The target is a bacterial HTH cro/C1-type domain-containing protein.

Target sequence: MDRGQRARLIRTTRTKLGLSQGEFANRFHVPVGTLRDWEQARATAPDFAIAYVRVIGQYPEMVAKAVA

Starting antibody Fv: VH: EVQLVESGAEVKKPGASVKVSCKASGYTFNDFMIHWVRQAPGQRLEWMGWIQPLLDLTKYSQKFQDRVTITRDTSASTAYMELSSLRSEDTAIYYCARNILVYDSDLGIYYNSGPGYWGQGTLVTVSS VL: QSALTQPASVSGSPGQSITISCTGTSSDLGDYNGVSWFQQHPGKAPKLMLYDDSKRPSGVSSRFSGSKSGNTASLTISGLQAEDEADYYCSSITDDGKVVFGGGTKLTVL

Co-folded model of the target and the binder:
Amino acid sequence: MDRGQRARLIRTTRTKLGLSQGEFANRFHVPVGTLRDWEQARATAPDFAIAYVRVIGQYPEMVAKAVA
Amino acid sequence: EVQLVESGAEVKKPGASVKVSCKASGYTFNDFMIHWVRQAPGQRLEWMGWIQPLLDLTKYSQKFQDRVTITRDTSASTAYMELSSLRSEDTAIYYCARNILVYDSDLGIYYNSGPGYWGQGTLVTVSS
Amino acid sequence: QSALTQPASVSGSPGQSITISCTGTSSDLGDYNGVSWFQQHPGKAPKLMLYDDSKRPSGVSSRFSGSKSGNTASLTISGLQAEDEADYYCSSITDDGKVVFGGGTKLTVL
């Protein structure tokens, strides 16, 4: 998964939940500047971030509670 | 089959509140958003907000955010929209609508494509 | 509340094709903002005709097609019929998760 596909995955997961970048960053404890860099493909999201985003997409309620 | 059935027509006086219900069936209620959209007579569609029932998350149009509250009762598969401080210009048909999820085969995940399945509409008339 | 820009009205004769445009900002109607189109007959709830720019729900005629280029989406109706006379609305999801509608287009079949 290249930088562009990683960016699309992150943005798609976030927007499916209806969250702005700030809301997503706050709820799931991702620095908002880092999230913006990932979504704009200015940096490559590392494998652990992609794994976290996939878990968020599948279990958003559970993850939000667990990291609250 | 996805169905959204709204509560019956309402007549209200200025300054009152109205609460419209939207009962969903034919799908897993928590898996999808419910939007509220209104339409005054002869006017355009106007988005008011949505609720994401799983997270109890709401988002509102800036125009309505001070007067609208959207809630849900997951055990009843029902969403509610309450509009307070009614004025005559709030006379409109109020629709609920469920979103569409679309599969992205390249990413292997679903994404939100906005309102797709509509309730029948609830006429709210505000008159003195 | 921002709105997508649509022409107020369009018209065509039976059998012709027509196109309705829908224009927004890049944050409202860009590469990542899928566009939906709704048909509304008088006194009826809106009906989804297209979603994700060009996808048709089951039961919607292939006479309805959609496209998007830049910040403009288009609905094309081919083989116009009298029952196509209705109001048409576009919508999209903004980058912050809200929904915007176009102002609507009245289609007249002459």

All structures here are modelled, and every verdict on binding is a prediction drawn from the computed interface, not a measurement.

Round 1 puts isoleucine in place of heavy Leu101 in CDR-H3 (numbering runs sequentially along each chain). The variant is predicted to bind far worse than the starting design, which remains the running best. Either side chain rests against target Lys16, and heavy Tyr110 and Asn112 now join it there, while heavy Leu54 loses target Pro60. Branching closer to the backbone may nudge the loop, but the contacts do not explain so large a loss.

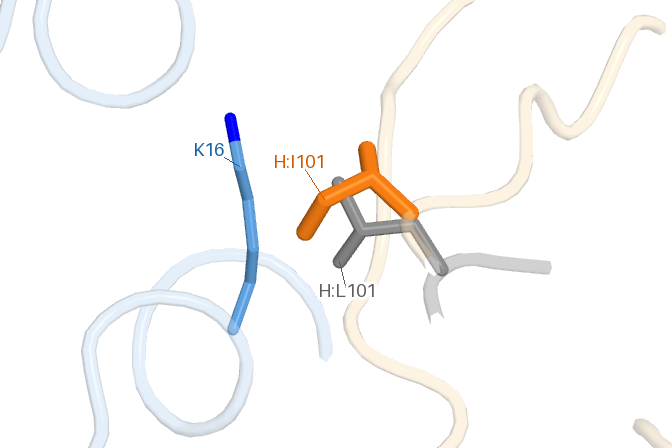
Isoleucine in place of heavy Leu101 beside target Lys16, with the old side chain gray, the new one orange and the target blue. These views use one predicted model apiece and draw its polar contacts as dashes; a bond that most other predictions lack is treated as absent in the text.

Round 2 tries histidine in place of heavy Lys59 in CDR-H2. The substitution is computed to be strongly unfavorable and is dropped. Lysine donates a hydrogen bond to the backbone of target Gly18 and forms a salt bridge with target Glu23. Histidine still touches and hydrogen-bonds to the glutamate, but keeps neither original interaction, probably because it is shorter and mostly uncharged. Heavy Leu54 also loses target Pro60.

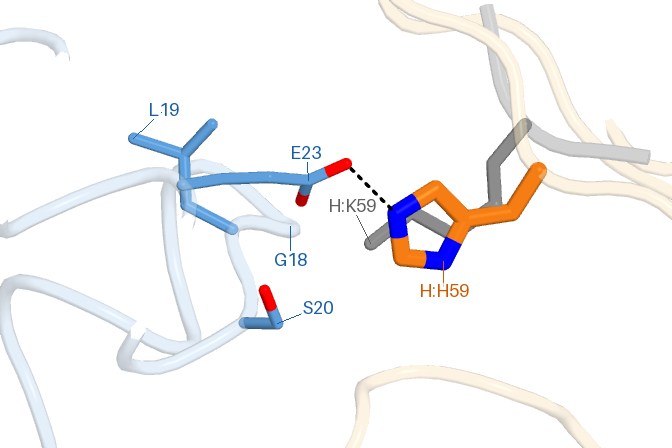
Histidine in place of heavy Lys59, with target Gly18, Leu19, Ser20 and Glu23.

In round 3, leucine in place of heavy Ile100 in CDR-H3 is predicted to be helpful, and the variant becomes the running best. Neither residue makes a lasting contact with the target, so the contacts offer no explanation. An indirect effect on the shape of the loop is one possibility.

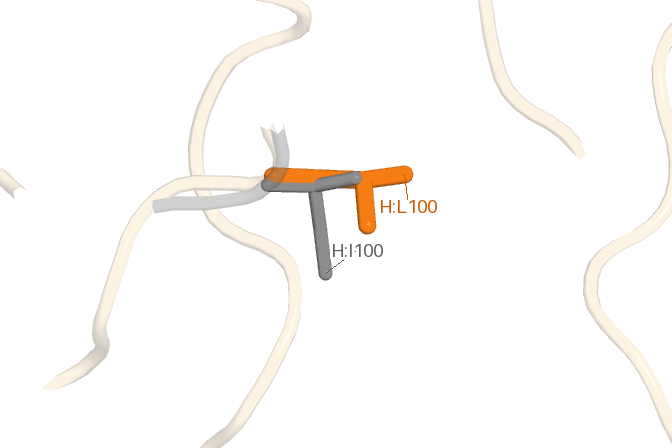
Leucine in place of heavy Ile100, with no target residue near enough to draw.

Round 4 combines tyrosine in place of heavy Leu55 with valine in place of heavy Leu57, both in CDR-H2. The pair scores far below the running best and is discarded. Tyrosine adds target Pro60 to the existing contact with target Glu61, but the shorter valine no longer reaches target Leu19. Despite some gains in CDR-H3, heavy Leu54 loses target Pro60 and Glu61, and heavy Leu101 loses target Lys16. The ring may crowd its neighbor, though either substitution could be responsible.

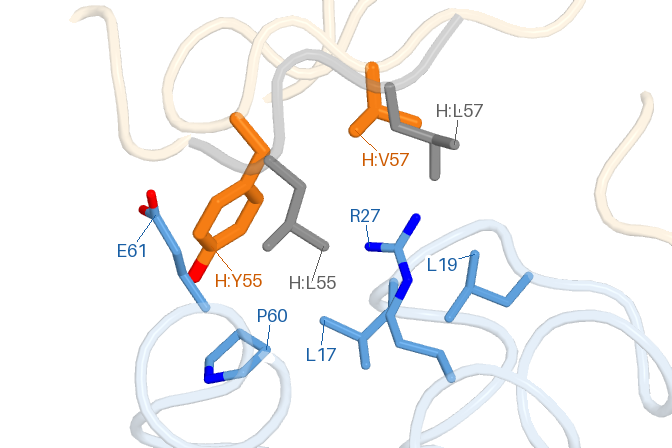
Tyrosine in place of heavy Leu55 and valine in place of heavy Leu57, near target Leu19, Pro60 and Glu61.

Round 5 introduces glutamate in place of heavy Leu54 and histidine in place of heavy Leu55. Together they are expected to hurt considerably, and neither is kept. Histidine contacts target Pro60 and hydrogen-bonds to target Glu61, and heavy Gln52 and Leu107 gain hydrogen bonds too. Yet where Leu54 lies against both of those target residues, glutamate only grazes Glu61. Lost nonpolar contact and repulsion between like charges plausibly outweigh the new bonds.

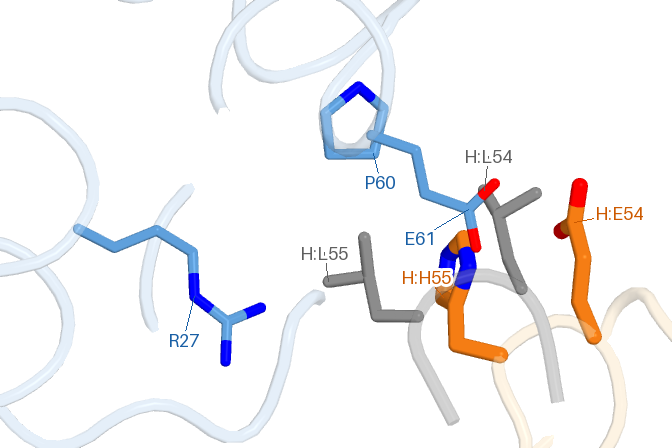
Glutamate in place of heavy Leu54 and histidine in place of heavy Leu55, near target Arg27, Pro60 and Glu61.

With phenylalanine in place of heavy Leu55 and leucine in place of heavy Tyr110, round 6 is predicted to bind much worse, so the running best stands. Phenylalanine trades target Glu61 for Leu17 and Pro60. In CDR-H3, leucine settles against target Thr12, which tyrosine only brushes. However, heavy Leu57 loses target Leu19 and heavy Lys59 loses its hydrogen bond to target Gly18, suggesting again that a ring at heavy position 55 unsettles its neighbors.

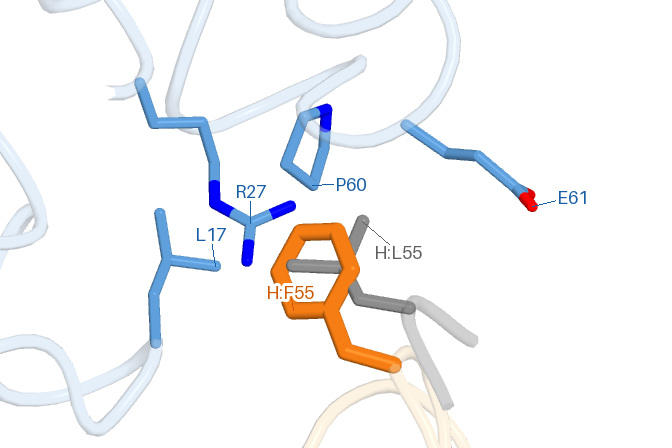
Phenylalanine in place of heavy Leu55, among target Leu17, Arg27, Pro60 and Glu61.

Round 7 pairs arginine in place of heavy Lys59 with isoleucine in place of heavy Asn112 in CDR-H3. The combination is predicted to be very harmful and is set aside. Beforehand, lysine bonds to target Gly18 and Glu23, and asparagine skims target Thr15 and Lys16. The variant cannot be placed reliably on the target, so its contacts are unknown. Arginine may keep the charge but not the fit, although isoleucine could equally be at fault.

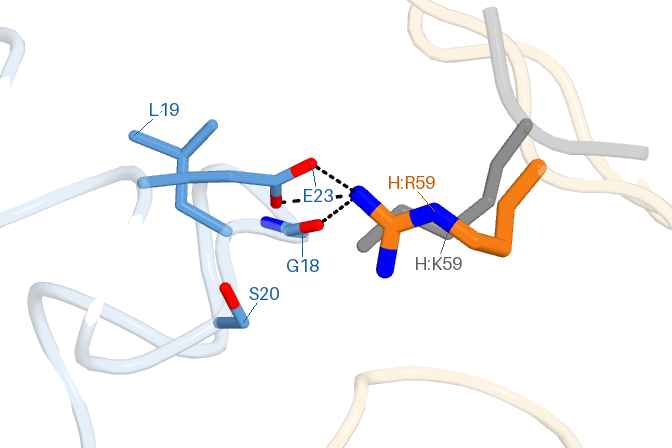
Arginine in place of heavy Lys59, with target Gly18, Leu19, Ser20 and Glu23.

In round 8, asparagine in place of light Asp96 in CDR-L3 is predicted to be harmless, scoring about level with the running best, and is not adopted. Neither side chain engages the target steadily, which may be why the charge matters little. The backbone of heavy Leu107 gains a hydrogen bond to target Arg54 without evident benefit.

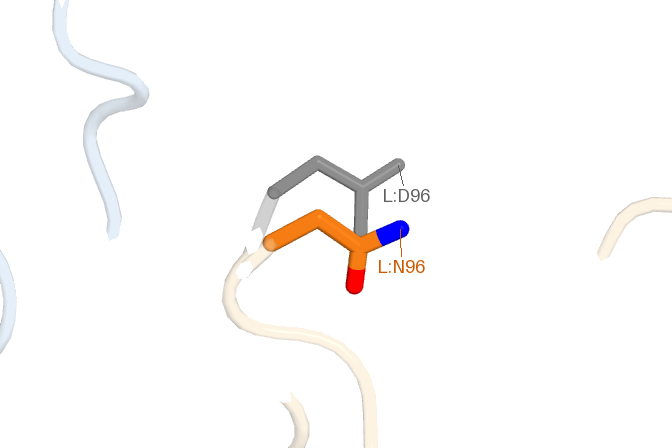
Asparagine in place of light Asp96, with no target residue near enough to draw.

Round 9 puts alanine in place of heavy Tyr111 in CDR-H3 and aspartate in place of light Tyr32 in CDR-L1. This design scores above the running best and replaces it. Aspartate keeps tyrosine's contact with target Arg11 and adds a salt bridge, while light Asp95 gains a bridge to the same arginine. Alanine, like the ring it replaces, hardly meets target Thr12, and heavy Leu107 gains its backbone bond to target Arg54. Charge pairing is an appealing explanation, but neither substitution is tested alone.

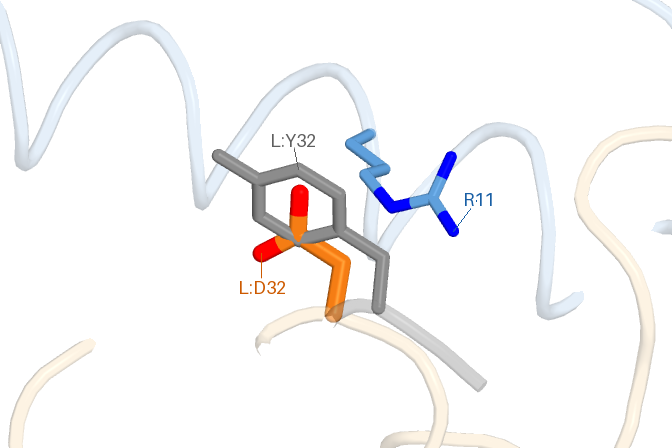
Aspartate in place of light Tyr32, beside target Arg11.

Round 10 brings asparagine in place of heavy Gln52 in CDR-H2 and arginine in place of heavy Asn112. The pair is computed to be favorable, and both are carried forward. Where glutamine only grazes target Leu17, asparagine hydrogen-bonds to its backbone. The long arginine turns a glancing approach to target Thr15 and Lys16 into firm contact. Heavy Leu55 also gains target Leu17, and heavy Leu57 gains target Gly18. This closer fit appears to outweigh losing the bond to target Arg54 and some light-chain contact with target Arg11, including the bridge from light Asp95.

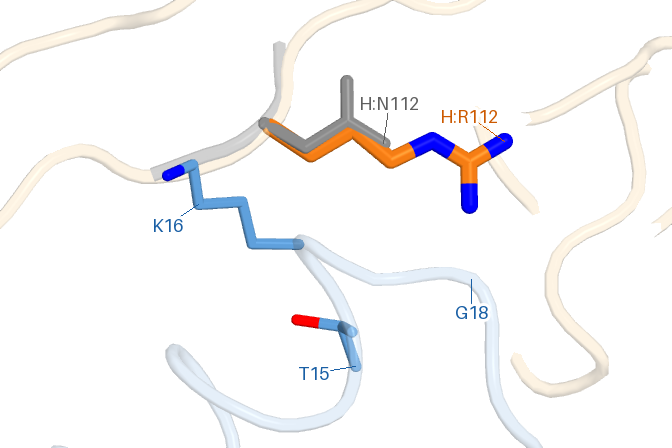
Arginine in place of heavy Asn112, with target Thr15, Lys16 and Gly18.

Round 11 tests leucine in place of heavy Tyr110 with tyrosine in place of light Asp32. The result falls far below the running best in score and is rejected. Heavy position 110 stays at the fringe of target Thr12 and Lys16. The light-chain tyrosine lies against target Arg8 and Arg11 but cannot form aspartate's salt bridge. That loss is a likely cause, although leucine at heavy position 110 also appears in the unfavorable round 6.

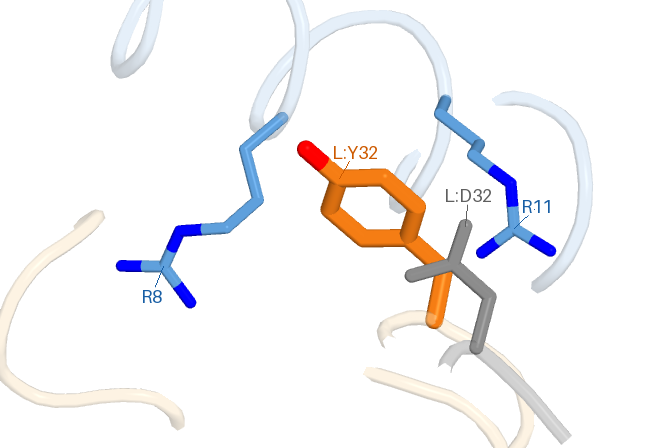
Tyrosine in place of light Asp32, beside target Arg8 and Arg11.

In round 12, serine in place of heavy Leu54 accompanies phenylalanine in place of heavy Leu107 in CDR-H3. They are expected to hurt badly and are not retained. Phenylalanine preserves leucine's contacts with target Arg8 and Leu9, whereas serine keeps target Glu61 but loses Pro60. The antibody shifts on the target, heavy Leu55 leaves target Leu17 and Glu61 for Arg27, and heavy Leu57 loses target Gly18. Shrinking one side chain while enlarging another may tilt the interface.

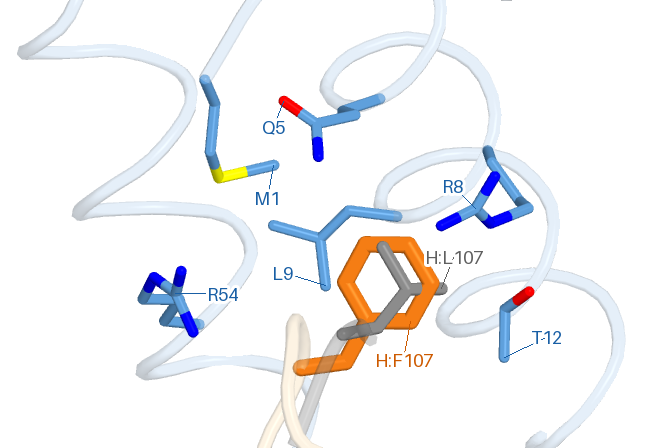
Phenylalanine in place of heavy Leu107, with target residues including Arg8, Leu9, Thr12 and Arg54.

Round 13 uses phenylalanine in place of heavy Leu54 and isoleucine in place of heavy Leu107. Predicted binding is far worse, and both leucines stay. Phenylalanine retains target Pro60 and Glu61, and isoleucine adds target Met1, Gln5 and Thr12 to Arg8 and Leu9. Heavy Leu57 loses target Gly18, but that hardly explains the size of the drop. Touching more residues need not mean fitting better.

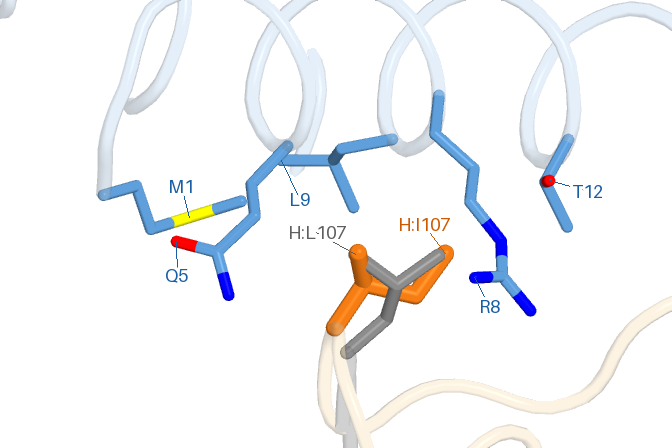
Isoleucine in place of heavy Leu107, among target Met1, Gln5, Arg8, Leu9 and Thr12.

In round 14, asparagine in place of heavy Arg112 is predicted to be harmful, so arginine remains. Contact with target Thr15 and Lys16 becomes marginal and heavy Leu57 loses target Gly18, although light Asp32 sits more snugly against target Arg11. Because this undoes just one substitution from round 10, it shows that arginine contributes in its own right, probably through its longer reach.

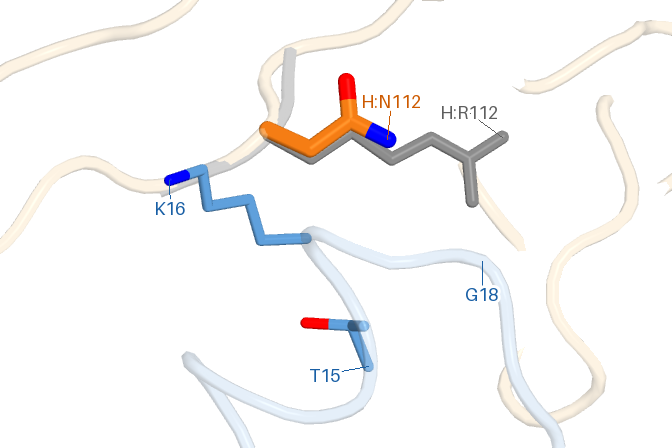
Asparagine in place of heavy Arg112, with target Thr15, Lys16 and Gly18.

Round 15 sets glutamate in place of heavy Trp50 in CDR-H2 and tyrosine in place of heavy Ile109 in CDR-H3. The pair is computed to be highly unfavorable and is dropped. In the running best, tryptophan covers target Gly18 and isoleucine nestles against target Leu9 and Thr12. The variant yields no trustworthy arrangement to compare. Glutamate may be a poor replacement for a flat ring over glycine, or tyrosine may be too bulky for its site.

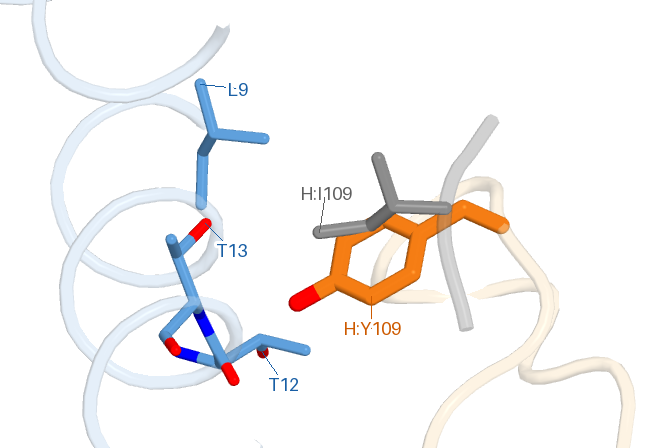
Tyrosine in place of heavy Ile109, overlaid on the earlier design's pose, near target Leu9, Thr12 and Thr13.

Round 16 has leucine in place of heavy Met33 in CDR-H1 and asparagine in place of heavy Leu107. It scores far below the running best, which is unchanged. Methionine lightly borders target Lys16, Leu17 and Gly18, while Leu107 presses against target Arg8 and Leu9. The new complex is too uncertain to interpret. A polar amide may suit the target's leucine poorly, but the two substitutions cannot be separated.

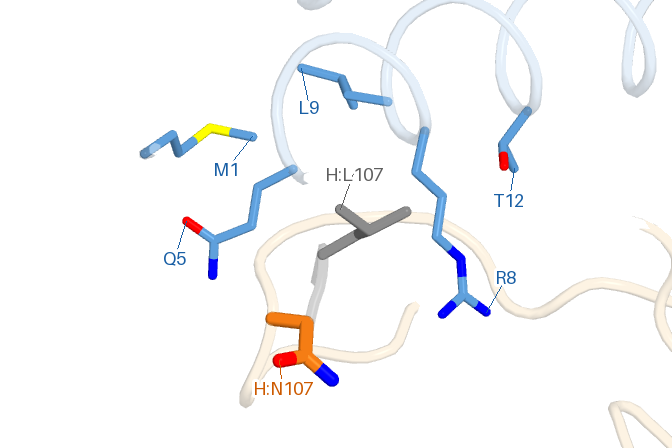
Asparagine in place of heavy Leu107, among target Met1, Gln5, Arg8, Leu9 and Thr12.

Round 17 joins threonine in place of heavy Asp104 in CDR-H3 with phenylalanine in place of heavy Leu107. These are expected to hurt greatly, and neither is kept. No dependable binding geometry emerges. Neutral threonine cannot reproduce aspartate's salt bridge with target Arg8, and phenylalanine adds bulk where leucine meets target Arg8 and Leu9, so either could contribute.

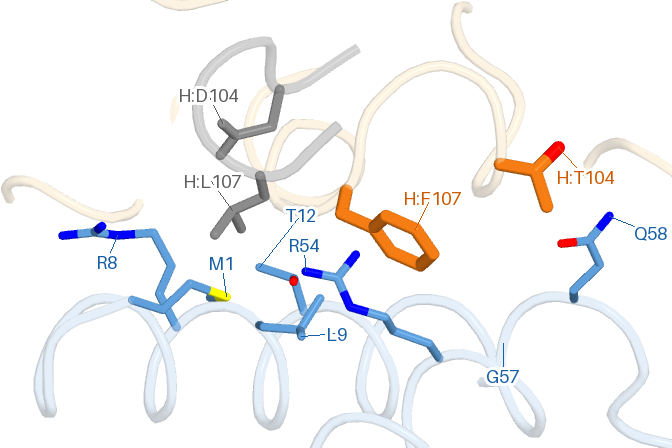
Threonine in place of heavy Asp104 and phenylalanine in place of heavy Leu107, near target Arg8, Leu9 and Arg54.

The overall best is the design from round 10, predicted to bind far better than the start, with a confidently modelled interface. It carries heavy Asn52, Leu100, Ala111 and Arg112, together with light Asp32.

Final sequence: VH: EVQLVESGAEVKKPGASVKVSCKASGYTFNDFMIHWVRQAPGQRLEWMGWINPLLDLTKYSQKFQDRVTITRDTSASTAYMELSSLRSEDTAIYYCARNLLVYDSDLGIYARSGPGYWGQGTLVTVSS VL: QSALTQPASVSGSPGQSITISCTGTSSDLGDDNGVSWFQQHPGKAPKLMLYDDSKRPSGVSSRFSGSKSGNTASLTISGLQAEDEADYYCSSITDDGKVVFGGGTKLTVL

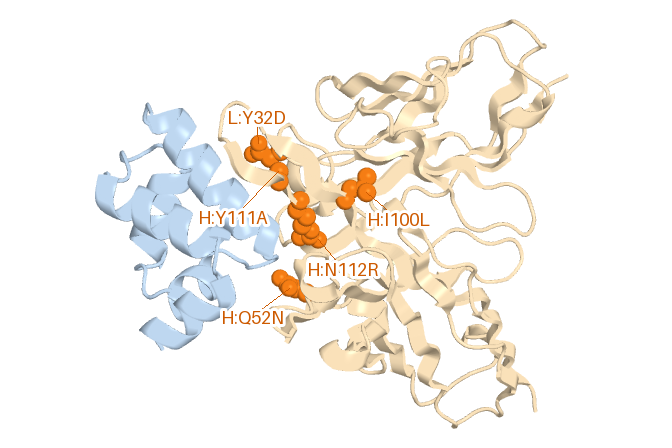
The final complex, with the target pale blue, the binder pale orange and the side chains that differ from the start as orange spheres.

For this target, the predictions favor nonpolar contacts flanked by matched charges. In CDR-H2, heavy Trp50 covers target Gly18, and leucines at heavy positions 54, 55 and 57 span target Leu17 to Leu19, Pro60 and Glu61. In CDR-H3, heavy Leu101 meets target Lys16, while heavy Leu107 and Ile109 lie along the target helix bearing Arg8, Leu9 and Thr12. The favored charge pairs are heavy Lys59 with target Glu23, heavy Asp104 with target Arg8, and light Asp32 with target Arg11.

Single substitutions support a long arginine at heavy position 112, against target Thr15 and Lys16, and leucine at heavy position 100, which makes no steady contact. Heavy Asn52, bonded to the backbone of target Leu17, heavy Ala111 and light Asp32 are supported only as members of pairs.

The predictions argue against isoleucine at heavy position 101 and histidine at heavy position 59. With less certainty about individual causes, they also disfavor removing the charge pairs, replacing heavy Trp50 or Ile109, and exchanging the interface leucines for aromatic, polar or beta-branched residues, even when the replacement makes new contacts.